The surface in question is a patch of short helices and loops, mixing exposed hydrophobic side chains with polar and charged ones. It belongs to the target, a LysM peptidoglycan-binding domain-containing protein from Chloroflexota.

Target sequence: MEEKERQAEAAAREEAAEVESRRTYAAEAKAAAAGRTYVVKSGDTLSGIALDMYGDAGRWPEIFEANKDKIKDPNLIYPGQELRIP

Starting minibinder, 93 residues: SISAEEFAKLLEEYLKKGDLEGIKKIVRKVRKEGKPTREQLIALLKAHRKILEERGAEEIEKYYVDKMLEEAEKGKFVEGAFYNIADVILSYQ

In silico complex, binder last:
Amino acid sequence: MEEKERQAEAAAREEAAEVESRRTYAAEAKAAAAGRTYVVKSGDTLSGIALDMYGDAGRWPEIFEANKDKIKDPNLIYPGQELRIP
Amino acid sequence: SISAEEFAKLLEEYLKKGDLEGIKKIVRKVRKEGKPTREQLIALLKAHRKILEERGAEEIEKYYVDKMLEEAEKGKFVEGAFYNIADVILSYQ
Repeated sequence: MEEKERQAEAAAREEAAEVESRRTYAAEAKAAAAGRTYVVKSGDTLSGIALDMYGDAGRWPEIFEANKDKIKDPNLIYPGQELRIP
Repeated sequence: SISAEEFAKLLEEYLKKGDLEGIKKIVRKVRKEGKPTREQLIALLKAHRKILEERGAEEIEKYYVDKMLEEAEKGKFVEGAFYNIADVILSYQ
């Protein structure tokens, strides 16, 4: 009975370690896929940021789509806001 | 106030002439009269799409403009996009 308990505890510990490892790996992969970030300055627009970051103001929708969790209206961004630049 | 049809005609005329100040003037008029209409946004998006095609733009740029056109034509209007698209068109002049 005691030996069976130790084996069950070891298996549970190993399983928890695997879950944590997968969670950590997934978080790191998501961060790497996010690419660059840009901190909004006073007077910025998404089109102006796209011009600065891509050399093409027309790519602003890529920035908007990457930041839909933060931006509901592409004309409303705020100084200090951190945007993903895909 | 400027109708969407009049806006589209002036926009095309000014783009043809390369008249940057004319484009700024009609955009300013839209801002002064309240907020852009869905039809004015569609006119800008169509003009932008034509410019992208003429410049041989990458597929991803054309994709996003086409997506916005599709949504606007279905009645899904994002008011702020008008000013971003106007800025893009002006950057090409």

All structures and binding effects here are computed, not measured. Each mutant is made from, and compared with, the best design so far, called the incumbent. Replacements are always in the binder.

## Mutant 1

Q: Would Y64H with I85L hurt how this binder sticks to the target?

A: Yes, it's predicted to hurt, so the start remains the incumbent. Helix 4 trades tyrosine for a smaller ring, and helix 5 trades isoleucine for its isomer. Neither design docks reliably, so contacts cannot explain the loss.

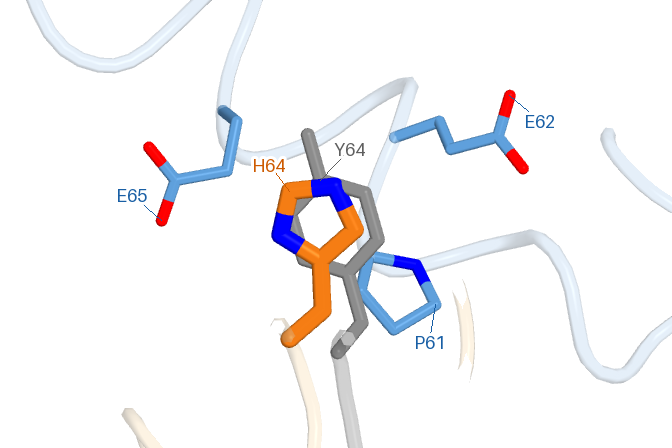
Y64H, with the old side chain gray, the new one orange, and target P61, E62 and E65 blue. Dashes in these pictures mark polar contacts in a single prediction; some don't hold up in repeat predictions, and the text doesn't count them.

## Mutant 2

Q: Do H48N and S91G make a better or a worse binder?

A: A far better one, by prediction, and the new incumbent. The binder now has a credible placement. Its N48, in helix 3, makes no lasting target contact, while G91, in helix 5, only grazes target L51. Neither observation explains the gain or shows which replacement produces it.

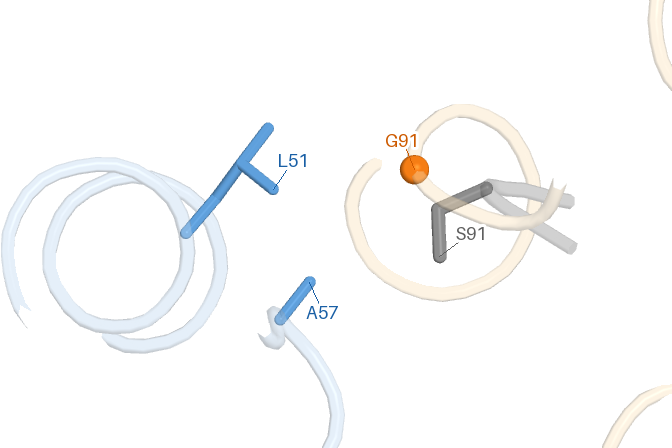
S91G beside target L51 and A57.

## Mutant 3

Q: Is the G80N, N84W mutant predicted to be the better binder?

A: No, predicted far worse. In the incumbent's helix 5, G80 brushes target N75, while N84 rests on target T45 and hydrogen-bonds to S47 and N75, partly through backbone atoms. The mutant has no dependable placement. Bulky tryptophan probably cannot reproduce that network, though enlarging the glycine may also matter.

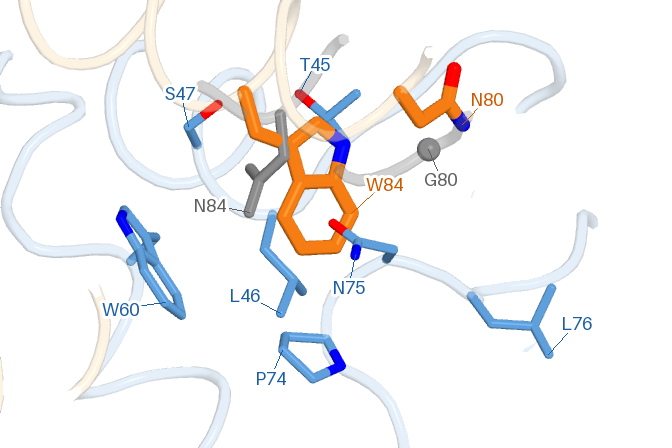
N84W and G80N near target T45, S47, W60 and N75.

## Mutant 4

Q: Give me a call on V78A with V88Y: keep, cut, or indifferent?

A: Cut; predicted binding worsens sharply. Binder V78, in a loop, lies against target L76, and V88, in helix 5, skims target S47, A57, G58 and W60. Alanine may give up hydrophobic contact and tyrosine may crowd the surface, but the mutant docks too uncertainly to tell.

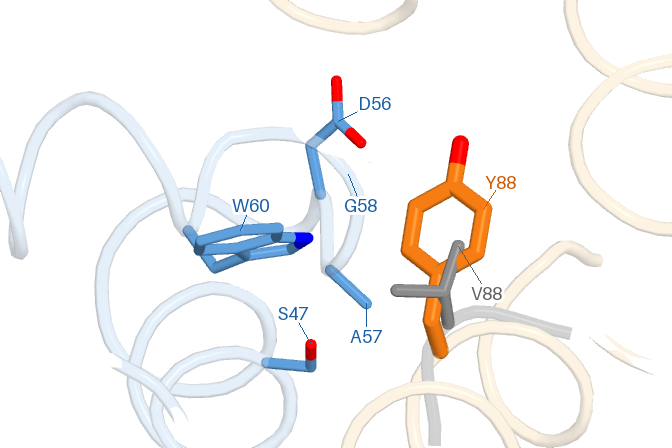
V88Y overlaid on the incumbent's pose, near target S47, A57, G58 and W60.

## Mutant 5

Q: Is binding preserved in the G80H, V88N mutant?

A: No, it's predicted to be greatly reduced. Both helix 5 positions touch the target lightly in the incumbent, and no clear binding mode survives. Histidine may be too large beside target N75, or asparagine too polar beside target A57 and W60.

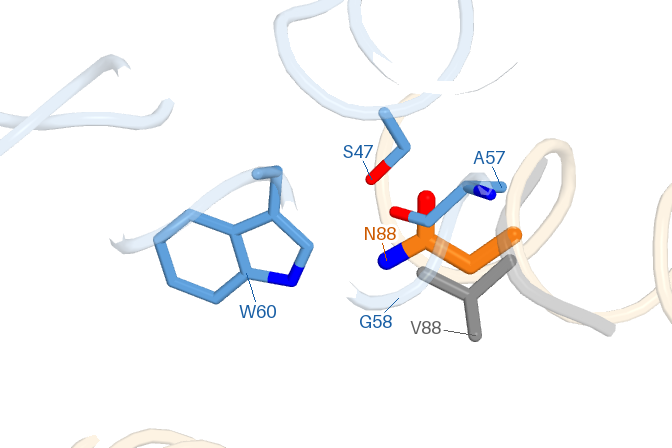
V88N overlaid on the incumbent's pose, with target S47, A57, G58 and W60.

## Mutant 6

Q: Would I60L with E70K hurt the binder's hold?

A: Yes, it's predicted to hurt badly. In helix 4, I60 sits against target P61, while E70 has no persistent target partner. The mutant cannot be placed reliably. One replacement reshapes a hydrophobic side chain and the other reverses a charge; the contacts don't say which matters.

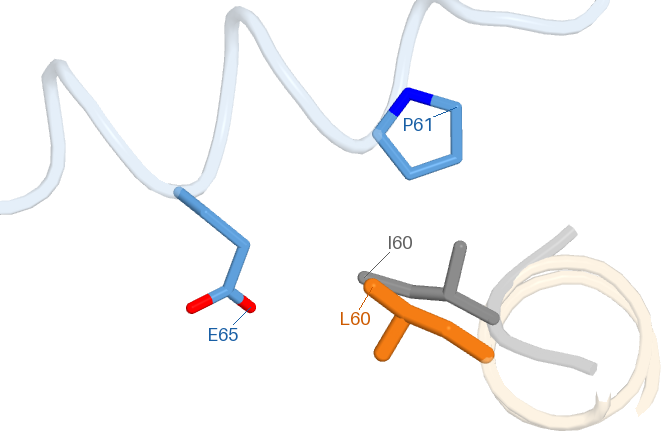
I60L superposed on the incumbent's pose, with target P61 and E65.

## Mutant 7

Q: Could you assess whether Y64D and M68R make a better or a worse binder?

A: A far worse binder is predicted. On helix 4, Y64 covers target W60, P61 and F64 and hydrogen-bonds to E65, while binder M68 also leans on W60. The mutant loses its defined placement, plausibly because charged side chains suit this hydrophobic patch poorly.

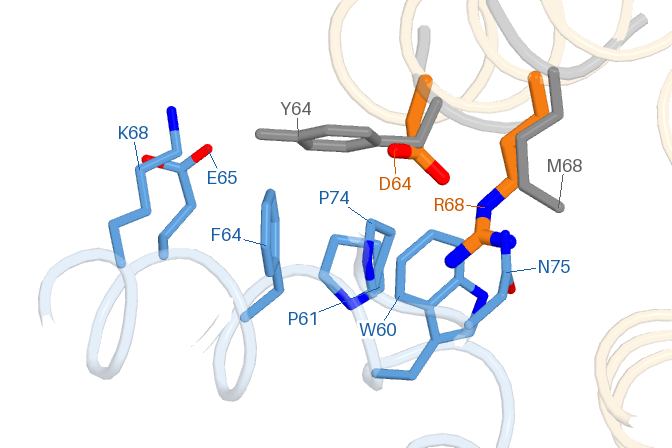
Y64D and M68R overlaid on the incumbent's pose, near target W60, P61, F64 and E65.

## Mutant 8

Q: Is the M68H, D87Y mutant predicted to bind better?

A: No, predicted much worse. Binder M68 offers target W60 a flexible nonpolar surface, and D87, in helix 5, hydrogen-bonds to target T45 and touches S47. Rigid rings may fit these spots less well, although no trustworthy pose remains to show how.

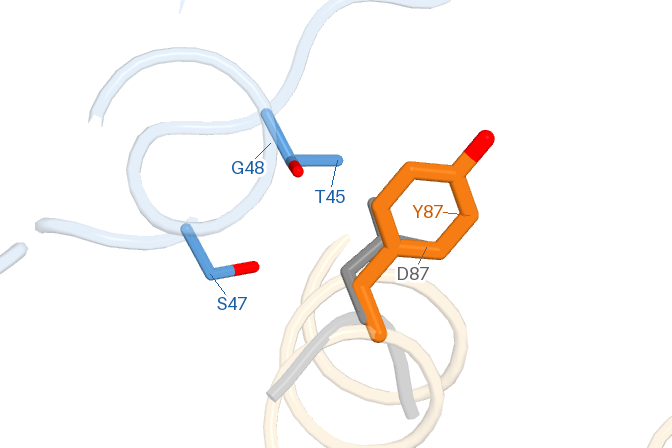
D87Y with target T45, S47 and G48.

## Mutant 9

Q: E61S with N84L: keep, cut, or indifferent?

A: Cut; modelled binding falls steeply. Binder E61, in helix 4, lies on target G58 near the like-charged D56; serine merely brushes R59. Binder L84 nestles against target L46, S47 and W60 but lacks asparagine's hydrogen bonds. Those losses likely outweigh any relief from charge repulsion.

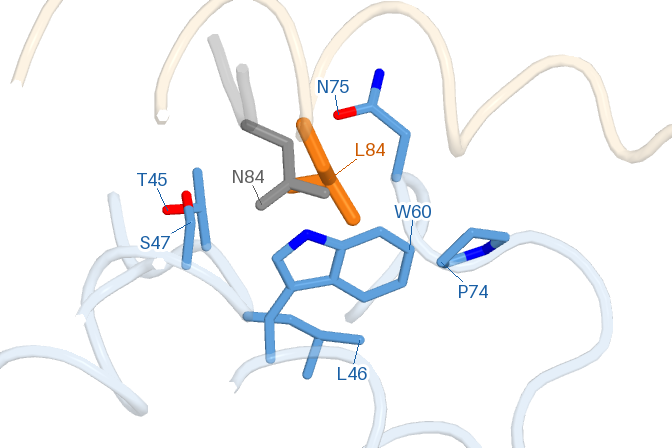
N84L among target T45, L46, S47, W60 and N75.

## Mutant 10

Q: Is binding preserved with I26V and I60L?

A: Preserved and greatly improved, in prediction; both pass into the new incumbent. Binder position 26, in helix 2, has no stable target contact before or after. L60 meets target P61 as isoleucine does, and binder E61 no longer lies close to target D56, which may ease repulsion. Neither replacement earns sole credit, but leucine is evidently acceptable here, casting suspicion on E70K in mutant 6.

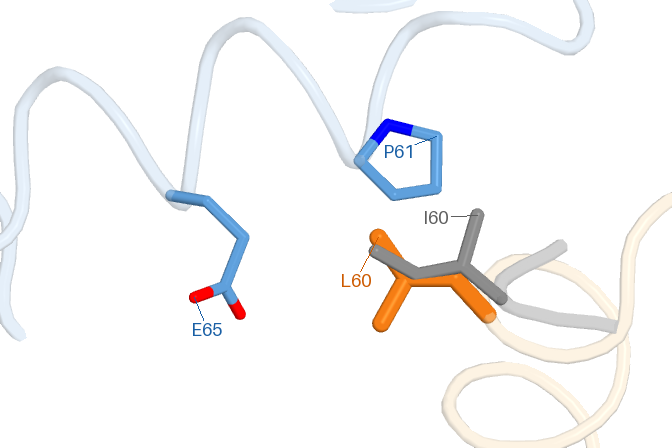
I60L beside target P61 and E65.

## Mutant 11

Q: Would L60A with E61D hurt binding?

A: Yes, a large loss is predicted. Both helix 4 side chains shorten: alanine loses steady contact with target P61, and aspartate scarcely reaches target G58, where glutamate fits closely. Reach appears to matter along this stretch.

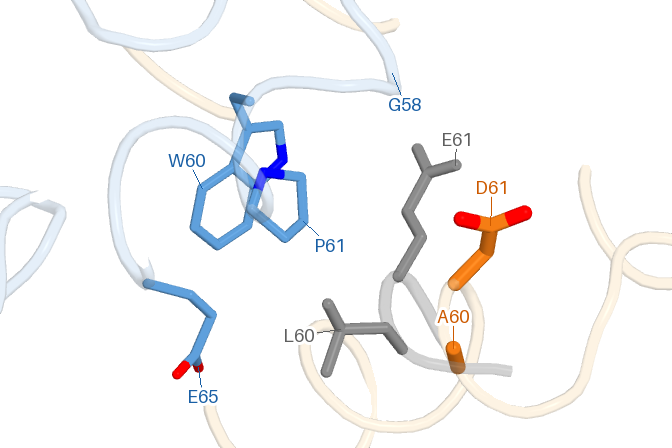
E61D and L60A with target G58, W60, P61 and E65.

## Mutant 12

Q: Do Y63F and G91S turn this into a better or a worse binder?

A: A better binder, as computed, and it becomes the incumbent. Binder G91 has no steady target contact by this stage, whereas the restored serine settles against target L51. Position 63, in helix 4, loses a hydroxyl and engages the target in neither form. The serine contact may help, but so may an indirect effect of phenylalanine.

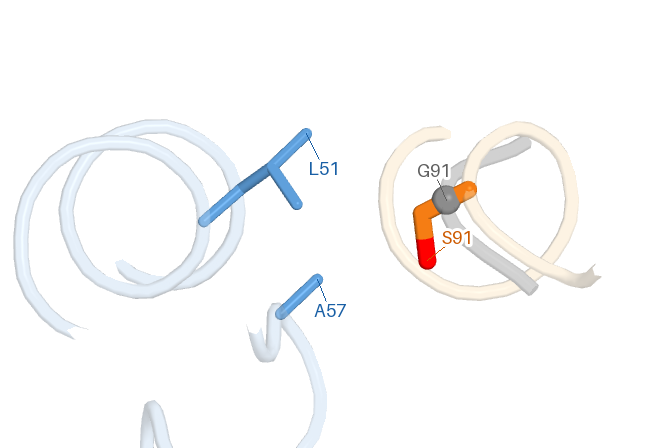
G91S beside target L51 and A57.

## Mutant 13

Q: Is the L60F, M68F mutant predicted to be the better binder?

A: No, predicted far worse. Binder F60 keeps target P61 and adds R23; binder F68 keeps target W60 and adds P74. Elsewhere, binder F63 and Y64 pick up target E20, but Y64 loses its packing against target E65, as V78 does against target N75. The larger rings may shift the binder out of a better fit, despite the added contacts.

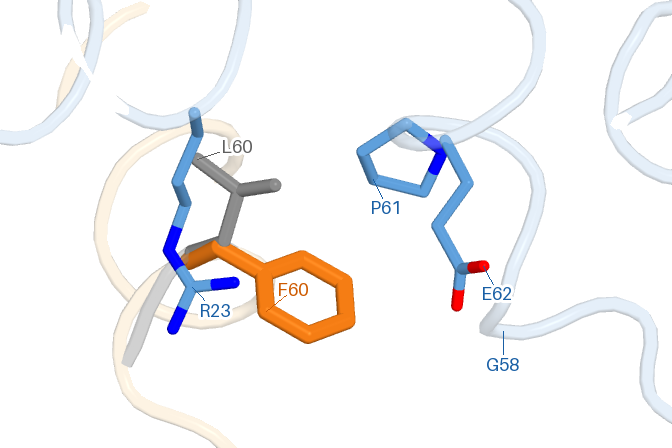
L60F with target R23, G58, P61 and E62, the old binder overlaid on the new pose.

## Mutant 14

Q: What is the call on Y64F with D87Y: keep, cut, or indifferent?

A: Cut; predicted binding worsens. Phenylalanine at binder position 64 keeps tyrosine's packing partners but cannot hydrogen-bond to target E65. Binder Y87 trades the hydrogen bond to target T45 for one to R22 and lies across S47, G48 and L51, while binder S91 loses L51. Either lost hydrogen bond could contribute.

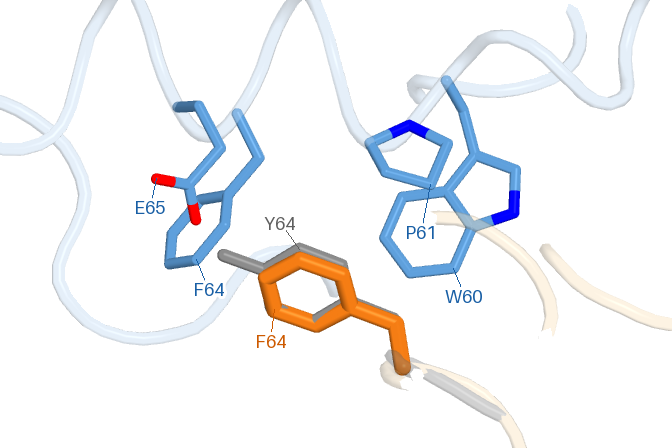
Y64F with target W60, P61, F64 and E65, the old binder overlaid on the new pose.

## Mutant 15

Q: Does binding hold up in the Y64N, V78S mutant?

A: No, it's expected to drop severely. Small polar side chains replace the ring over target W60, P61 and F64 and the valine against target N75 and L76. No convincing pose emerges, probably because too much hydrophobic contact is removed.

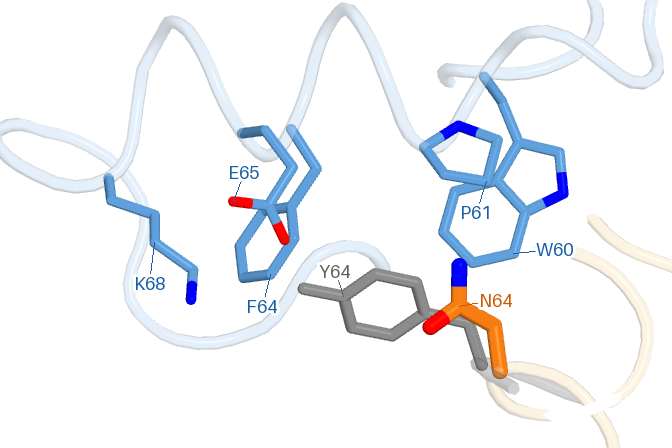
Y64N superposed on the incumbent's pose, near target W60, P61, F64 and E65.

## Mutant 16

Q: Would L60F with V78M hurt how the binder sticks?

A: Yes, it's predicted to hurt greatly. Binder F60 still meets target P61, and M78 retains target N75 and L76 while adding D73. These contacts don't explain the loss, though both mutants carrying F60 fare poorly, suggesting a size limit.

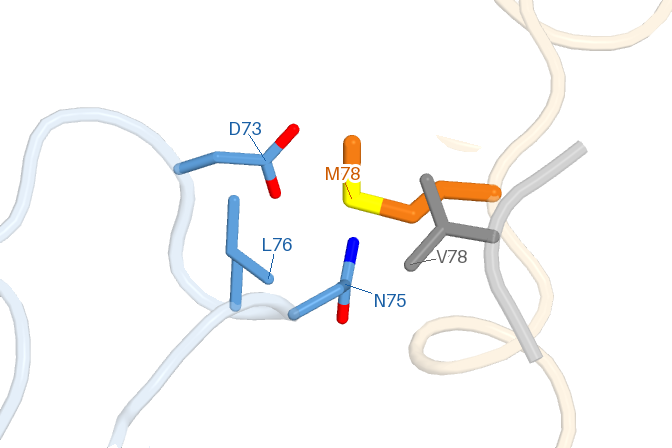
V78M with target D73, N75 and L76.

## Mutant 17

Q: Do E61R and K76R give a better or a worse binder?

A: A worse one, by prediction. Binder R61 stays on target G58 and gains a salt bridge to D56. In the binder's loop, R76 keeps lysine's salt bridge to target D73. The charges look well matched, so the contacts leave this decline unexplained.

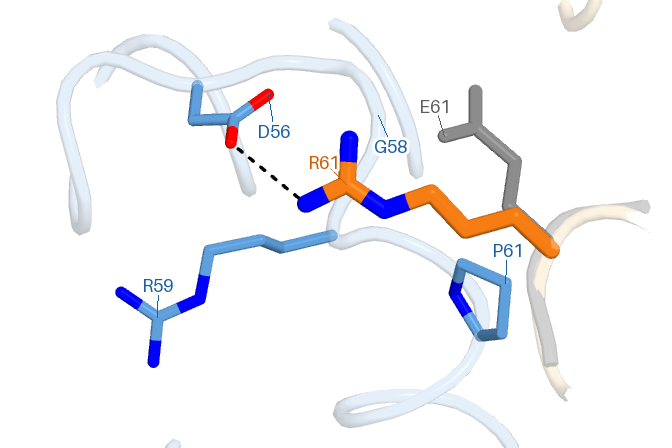
E61R with target D56, G58, R59 and P61.

## What this target wants

The best design is mutant 12, predicted to bind far better than the start, with a confidently modelled interface. It carries I26V, H48N, I60L and Y63F, with position 91 back to serine.

Final sequence: SISAEEFAKLLEEYLKKGDLEGIKKVVRKVRKEGKPTREQLIALLKANRKILEERGAEELEKFYVDKMLEEAEKGKFVEGAFYNIADVILSYQ

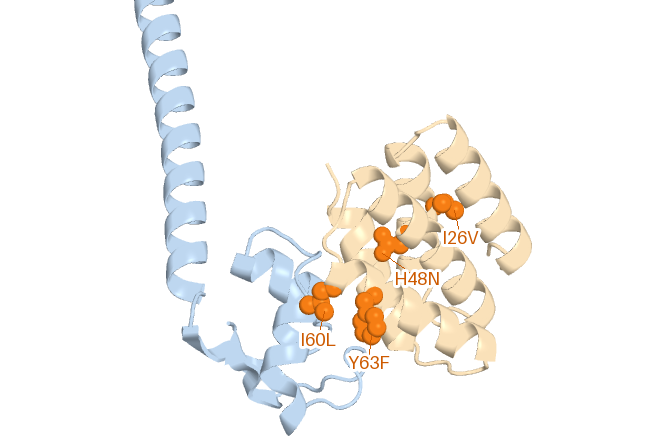
The final complex, target pale blue and binder pale orange, with side chains that differ from the start as orange spheres.

Because the replacements come in pairs, preferences at single positions are inferences. On binder helix 4, the predictions favor hydrophobic cover for target W60, P61 and F64: a medium aliphatic side chain at 60, flexible methionine at 68, and tyrosine at 64, whose hydroxyl also reaches target E65. Binder E61 supplies the length to meet target G58. In the binder's loop, they favor compact V78 against target N75 and L76, and positive K76 opposite target D73.

On helix 5, they favor short hydrogen-bonding side chains, N84 for target S47 and N75 and D87 for target T45, surrounded by small residues: G80, A81, V88 and S91.

The predictions disfavor mutants that put charges on the hydrophobic patch, shrink or enlarge binder positions 60 and 78, make 84 hydrophobic, or add rings to the contact face of helix 5. An extra contact, even a salt bridge, does not by itself mean better predicted binding.